Reading the interface of a minibinder, one step at a time

The starting design is a 63-residue minibinder with two helices laid against its target, a metal-dependent transcriptional regulator from Thermoplasmata.

Target sequence: MTTGRIEDYLEALNFIIKKKGYAKVKDIAAYFDISPSSVTEMFQKLEKQGFVNYEKYGGATLTKKGEKIAVNTRKKHDTIYQFLRIFDVPNEVANEDACRIEHVVHKKTMLRLTQFVSFINKYDKKPRWLEHFQQYYTTGSLPECERIEKNK

Starting binder: SALMQELRDLPGNEPDAEADMDAHVQAAKDSGSPEALARAKKLKSQVMGNVKKRKKELREAMQ

In silico complex, binder last:
């Protein structure tokens, strides 16, 4: 079971627990479309690693360690999602790609991505250079101010 | 994944969390195991804490 799989479970658990206070094996089994026995095995693994409190027949809650990982994973997701949206990647595609990328990005890279998204969000409207980039991928042409033309 | 987005939109099913935990505590009590009862009571405490925290967050978001 990969680190990304663990993070997916903790993120799903955190979401369900925020909604209903705890998560049952069947809740997670339904959402990952996997057997209840597979979920039970993962809950036991997560409990041994100190990420969940698992009670057979009672369900699961997150430890502080597990919640911290889930929250951090969600933050990485949101940052990567927003980054992709800056380039007009469609909502559904951006969400899917953010879900895949969030598990493998080094913390130093995440810092710069977070800073970049924050920087763009400080503008009331898109910076001109970003509008020029969007014109380029929409039309295949460079804006007049960014091309070498006629005199070059 | 796409599943994480669907979970974000999941309708709430929390109205009976206390009833679920009361049933779990009762089942542990019926088993006769002091350890099972202690674990069930601890779980109930954690679950009710999560529910209280969510209710507080929802009230603050509505203000």
């Amino acid at each position: 079971m990969t680190t990304g799989r663990i993070e997916d479970y903790l993120e799903a658990l955190n979401f369900i627990i925020k909604k209903k206070g705890y998560a049952k094996v069947k809740d997670i089994a339904a959402y990952f479309d996997i057997s209840p026995s597979s979920v039970t095995e993962m809950f036991q693994k997560l409990e041994k690693q100190g990420f969940v409190n698992y009670e057979k027949y009672g369900g699961a809650t997150l430890t502080k360690k597990g919640e911290k990982i889930a929250v951090n994973t969600r933050k990485k997701h949101d940052t990567i999602y927003q980054f992709l949206r800056i380039f007009d990647v469609p909502n559904e595609v951006a969400n899917e790609d953010a879900c895949r990328i969030e598990h493998v990005v080094h913390k130093k890279t995440m810092l710069r991505l977070t800073q970049f998204v924050s920087f763009i969000n400080k503008y009331d409207k898109k910076p001109r250079w970003l509008e020029h980039f969007q014109q380029y991928y929409t039309t295949g042409s460079l804006p007049e101010c960014e091309r070498i033309e006629k005199n070059k | 994944s796409a599943l994480m987005q669907e979970l974000r939109d999941l309708p709430g099913n929390e109205p009976d969390a206390e009833a679920d935990m009361d049933a779990h505590v009762q089942a542990a009590k019926d088993s006769g195991s002091p350890e099972a009862l202690a674990r069930a009571k601890k779980l109930k405490s954690q679950v009710m804490g999560n529910v209280k925290k969510r209710k507080k967050e929802l009230r603050e978001a509505m203000q």

On binder helix 1, Asp20 and Met21 meet the target's Tyr22, while His24 rests on target Glu55, Tyr57 and Gly58. On helix 2, Val47 and Asn50 lie against target Gly21, and Arg39 and Lys53 form salt bridges with target Glu55 and Glu67. All structures and effects on binding here are computed, not measured. Each step makes substitutions in the parent, the best design so far.

Do H24F and K53R together damage binding?

Result: They don't; predicted binding improves, and this variant becomes the parent. Phe24 covers the same target residues as histidine, while Arg53 only grazes target Glu67 and the binder shifts. A less polar ring may suit that surface, but the two substitutions share the credit.

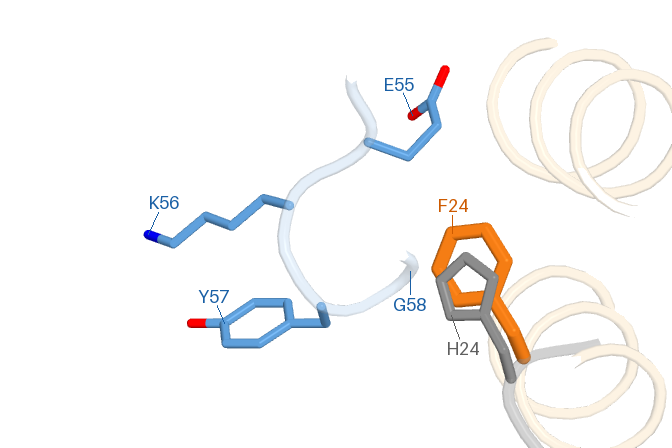
H24F beside target Glu55, Tyr57 and Gly58, with the old side chain gray, the new one orange and target residues blue. The close-ups each come from a single predicted structure, whose polar contacts are dashed; only those that persist from model to model count as bonds in the text.

Would a variant with D20I and L43H bind less well than the parent?

Result: Yes, it is predicted to bind less well. Ile20 still touches target Tyr22 but cannot make aspartate's hydrogen bond. On helix 2, His43 keeps leucine's packing on target Glu55 and Gly58 and adds hydrogen bonds to the Gly58 and Gly59 backbone. The binder shifts, and the new bonds apparently fail to compensate.

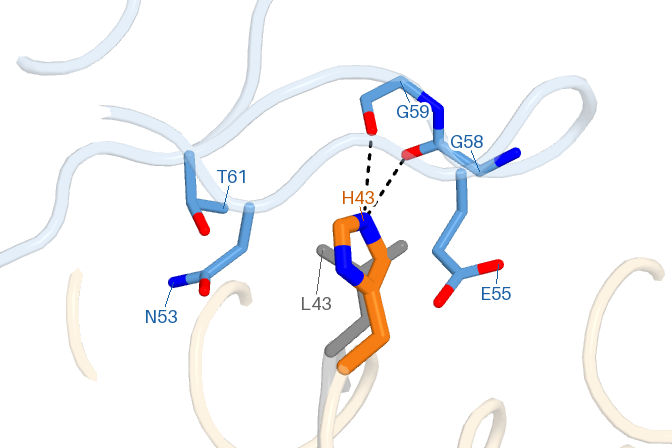
L43H near target Glu55, Gly58 and Gly59.

Say we introduce E18R and V51I. Gain, loss or no real change?

Result: A predicted gain, giving a new parent. Binder position 18 has no steady contact before or after. Where Val51 only brushed target Lys20 and Gly21, the larger isoleucine settles against them. The binder's Ala17 also gains contact with target Tyr22, and its Asp20 forms a salt bridge with target Lys24.

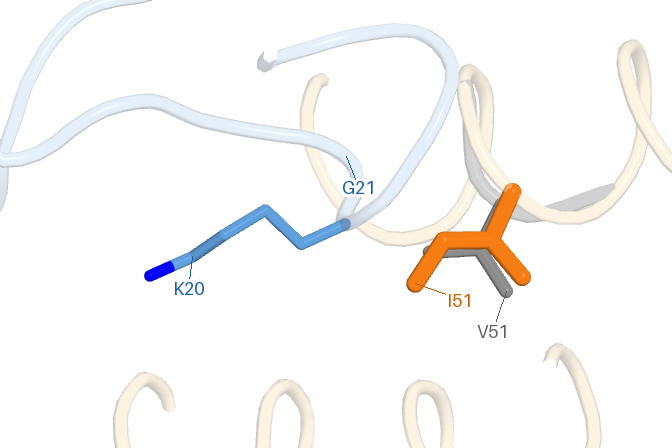
V51I beside target Lys20 and Gly21.

How do N50S and R54Y affect the bound state?

Result: The modelled complex is strongly destabilised, with no reliable placement for the binder. In the parent, Asn50 touches target Ile17 and hydrogen-bonds to the Gly21 backbone, while Arg54 lies against target Lys18 despite their like charges. Serine may be too short for that hydrogen bond, though tyrosine could also be responsible.

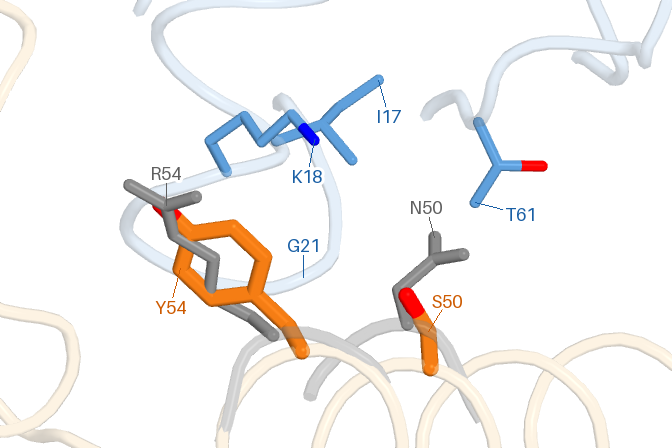
N50S and R54Y laid onto the parent's pose, near target Ile17, Lys18 and Gly21.

Does D20V damage binding?

Result: It does; predicted binding suffers badly, and no dependable pose emerges. Valine can make neither the hydrogen bond to target Tyr22 nor the salt bridge to target Lys24. This lone substitution suggests that the aspartate's polar contacts matter.

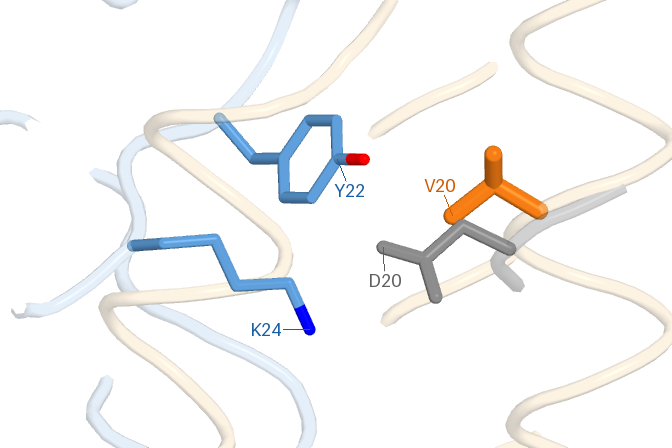
D20V laid onto the parent's pose, near target Tyr22 and Lys24.

Would the F24V variant bind less well than the parent?

Result: Yes, far less well in the prediction. Phenylalanine spans target Glu55, Tyr57 and Gly58, whereas valine only skims the last two. Glycine leaves the target backbone exposed, and covering it probably takes a broad, flat side chain.

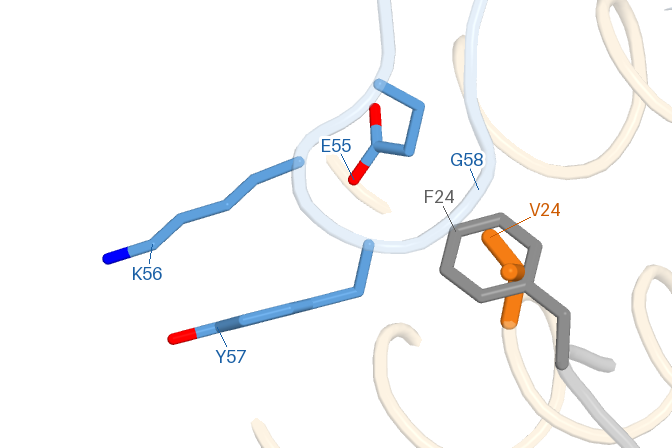
F24V beside target Glu55, Tyr57 and Gly58.

Suppose we make F24I and Q46L. Does binding rise, fall or hold?

Result: It is predicted to fall sharply. Of the ring's three partners, Ile24 keeps only target Gly58. On helix 2, Leu46 trades glutamine's hydrogen bond to target Thr61 for packing on target Asn53. Either could hurt, though the shrunken contact at position 24 echoes valine.

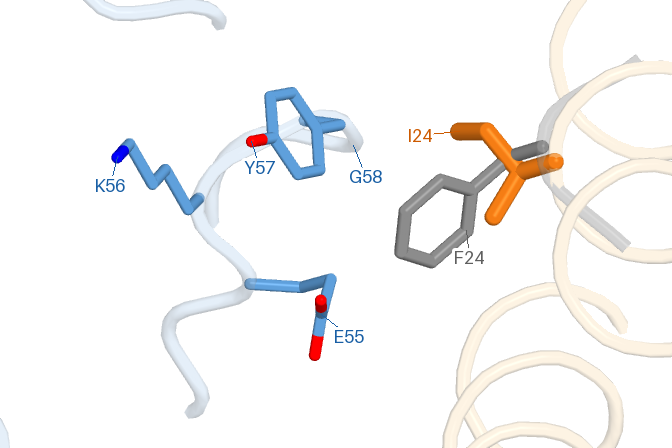
F24I beside target Glu55, Tyr57 and Gly58.

What do F24W and N50Y do to the bound state?

Result: They greatly destabilise it in the model, leaving the binder's position uncertain. Both add bulk where the parent already fits closely: Phe24 over target Gly58, and Asn50 against target Ile17 and Gly21. Crowding is plausible at either site, as is loss of the asparagine's hydrogen bond.

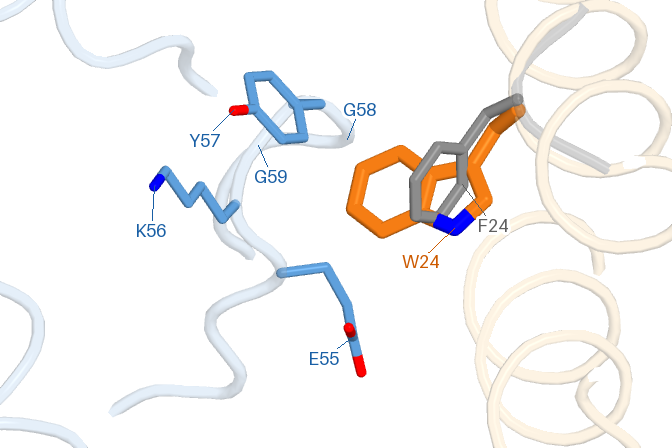
F24W laid onto the parent's pose, near target Glu55, Tyr57 and Gly58.

Do A17D and I51D harm binding?

Result: They do; predicted binding drops steeply, with no convincing pose. The parent's Ala17 rests on target Tyr22, and its Ile51 on target Lys20 and Gly21. Carboxylates in these close contacts would probably be costly to strip of water, even with a lysine nearby.

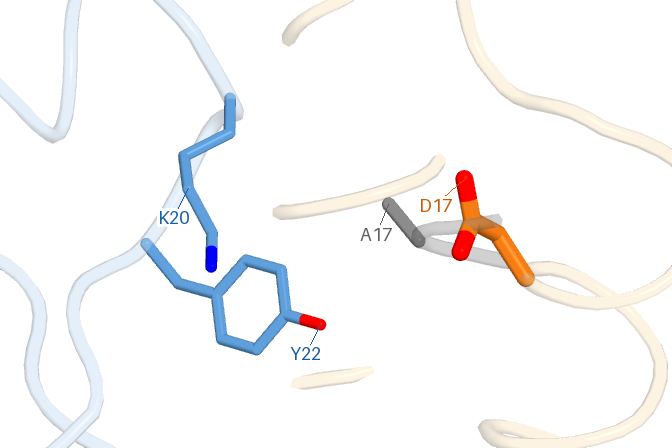
A17D laid onto the parent's pose, near target Lys20 and Tyr22.

Would a variant with E6P and E57K bind less well than the parent?

Result: Yes, weaker binding is expected. The binder's Glu6 grazes target Lys18 and its Glu57 forms a salt bridge with it; neither replacement keeps a steady contact. The binder shifts, bringing its Leu7 onto target Phe15 and Tyr31. The charge reversal could be the cause, or proline could disturb helix 1.

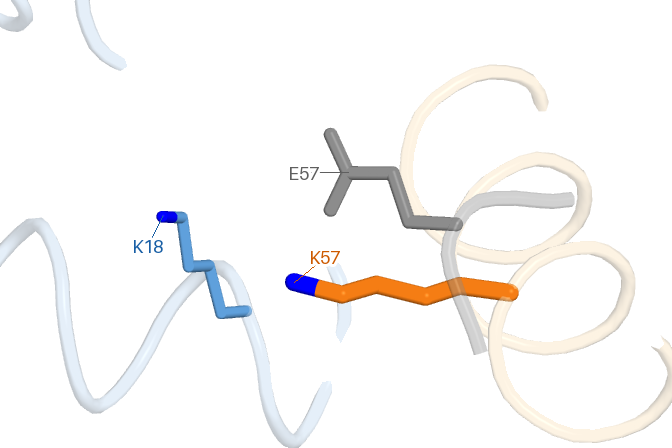
E57K near target Lys18.

Say we introduce I51V. Gain, loss or no real change?

Result: A predicted loss. Valine again scarcely reaches target Lys20 and Gly21, and the salt bridge from binder Asp20 to target Lys24 disappears. Since Arg18 remains in the binder, this reversal shows that isoleucine contributes in its own right, probably through its extra reach.

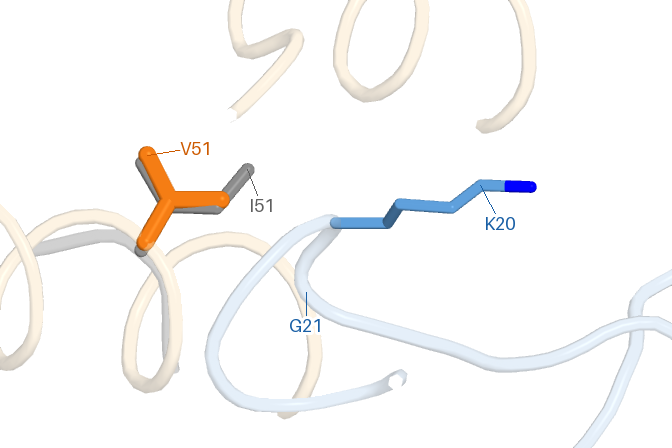
I51V beside target Lys20 and Gly21.

How does I51L affect the bound state?

Result: The modelled bound state is essentially unaltered, and the parent keeps Ile51. Leucine lies against target Lys20 and Gly21 just as isoleucine does. Nonpolar size seems to matter more here than where the side chain branches.

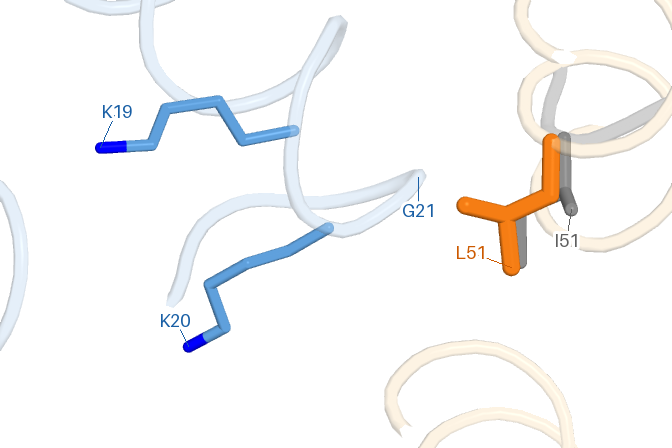
I51L beside target Lys19, Lys20 and Gly21.

Do L10F and L43R damage binding?

Result: They do; predicted binding suffers greatly. Binder position 10 just brushes target Lys19 either way. Arg43 replaces leucine's snug contact on target Gly58 with hydrogen bonds to the backbone of Asn53, Gly58 and Gly59, while the binder's Glu57 loses its salt bridge. As with His43, extra hydrogen bonds do not secure a better design, though neither substitution is tested alone.

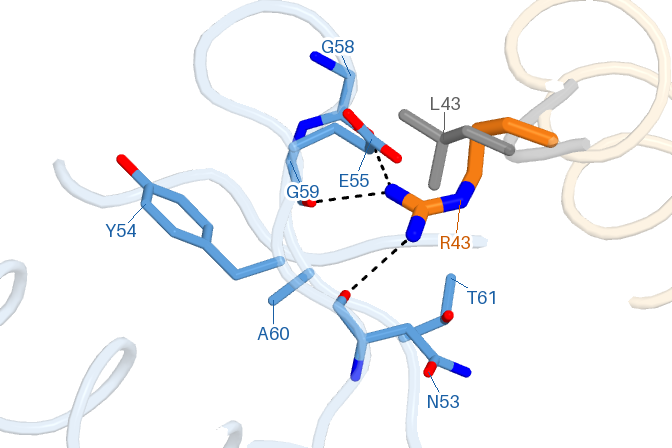
L43R near target Asn53, Glu55, Gly58, Gly59 and Thr61.

Would a variant with D20Q and I51Q bind less well than the parent?

Result: Yes, it is expected to bind far less well. Gln20 touches target Tyr22 but loses both the hydrogen bond to it and the salt bridge to Lys24. Gln51 keeps isoleucine's partners and adds a hydrogen bond to the target's Gly21 backbone. Losing the carboxylate is a likely cause, although a polar residue at 51 may add to the cost.

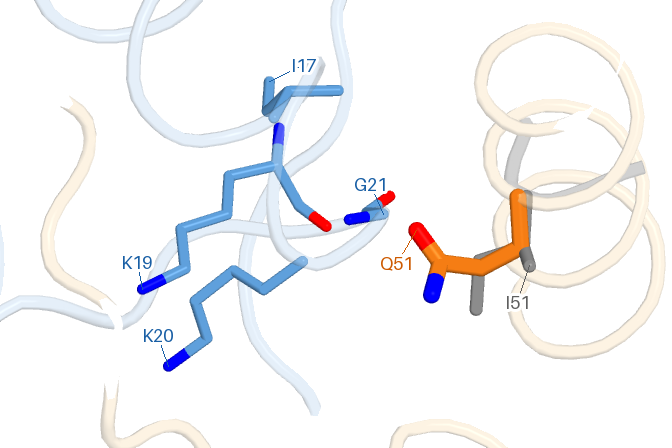
I51Q beside target Lys20 and Gly21.

Suppose we make P11L. Does binding rise, fall or hold?

Result: It is predicted to rise, and this variant becomes the parent. Neither residue steadily touches the target, so direct contacts don't explain the gain. Elsewhere, binder Asn13 picks up target Lys20, and binder Glu57 loses its salt bridge to target Lys18. Removing proline may let helix 1 settle differently.

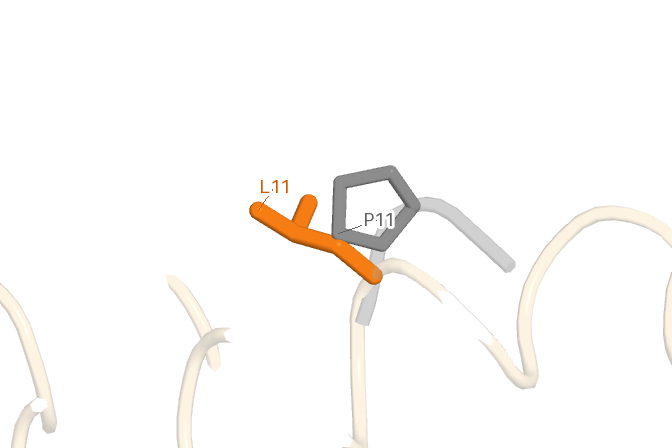
P11L, with no target residue close enough to be drawn.

What do A17M and F24W do to the bound state?

Result: The predicted complex is severely destabilised, with no trustworthy pose. Methionine may crowd target Tyr22 where alanine fits, and tryptophan may overfill phenylalanine's place on target Glu55, Tyr57 and Gly58. Both Trp24 variants fare badly, but each carries a second substitution.

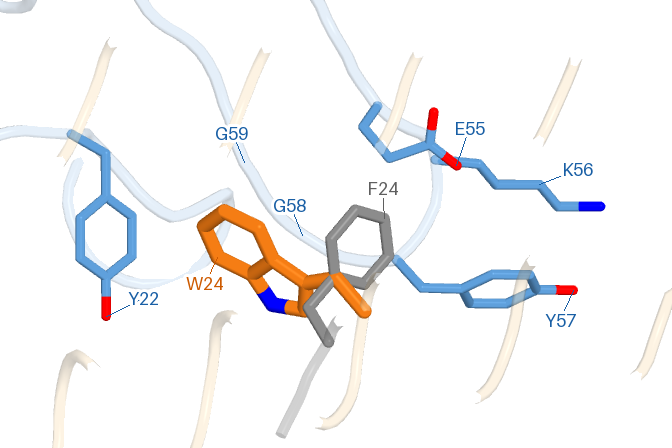
F24W laid near target Tyr22, Glu55, Tyr57 and Gly58.

The best design carries P11L, E18R, H24F, V51I and K53R. It ranks far above the start, with a confidently predicted interface in which binder Arg53 forms a salt bridge with target Glu67.

Final binder: SALMQELRDLLGNEPDARADMDAFVQAAKDSGSPEALARAKKLKSQVMGNIKRRKKELREAMQ

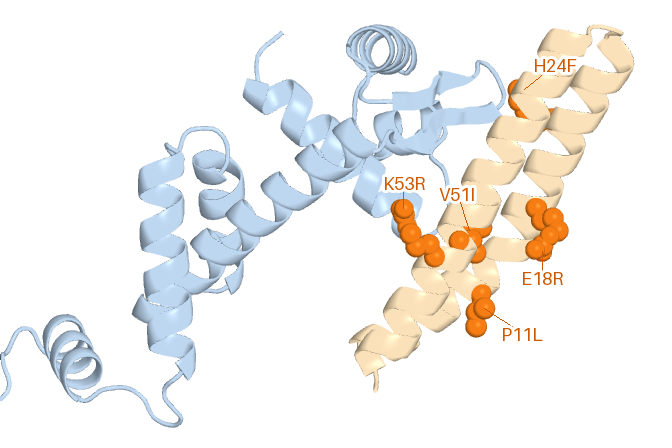
The final complex, with the target pale blue, the binder pale orange and side chains that differ from the start as orange spheres.

The predictions favor a binder that covers two neighbouring patches of this target. At target Lys20 to Lys24, they favor aspartate at binder position 20, paired with Tyr22 and Lys24, and isoleucine or leucine at 51. At target Glu55 to Gly58, they favor phenylalanine at binder position 24. These positions have the clearest support, and valine is best avoided at all three. Away from the contacts, leucine is preferred to proline at 11.

More tentatively, because the evidence comes from paired substitutions, they favor keeping the binder's small Ala17, nonpolar Leu43, and hydrogen-bonding Gln46 and Asn50. They discourage tryptophan at 24, charge or bulk at 17, and trading close nonpolar packing at 43 or 51 for extra hydrogen bonds.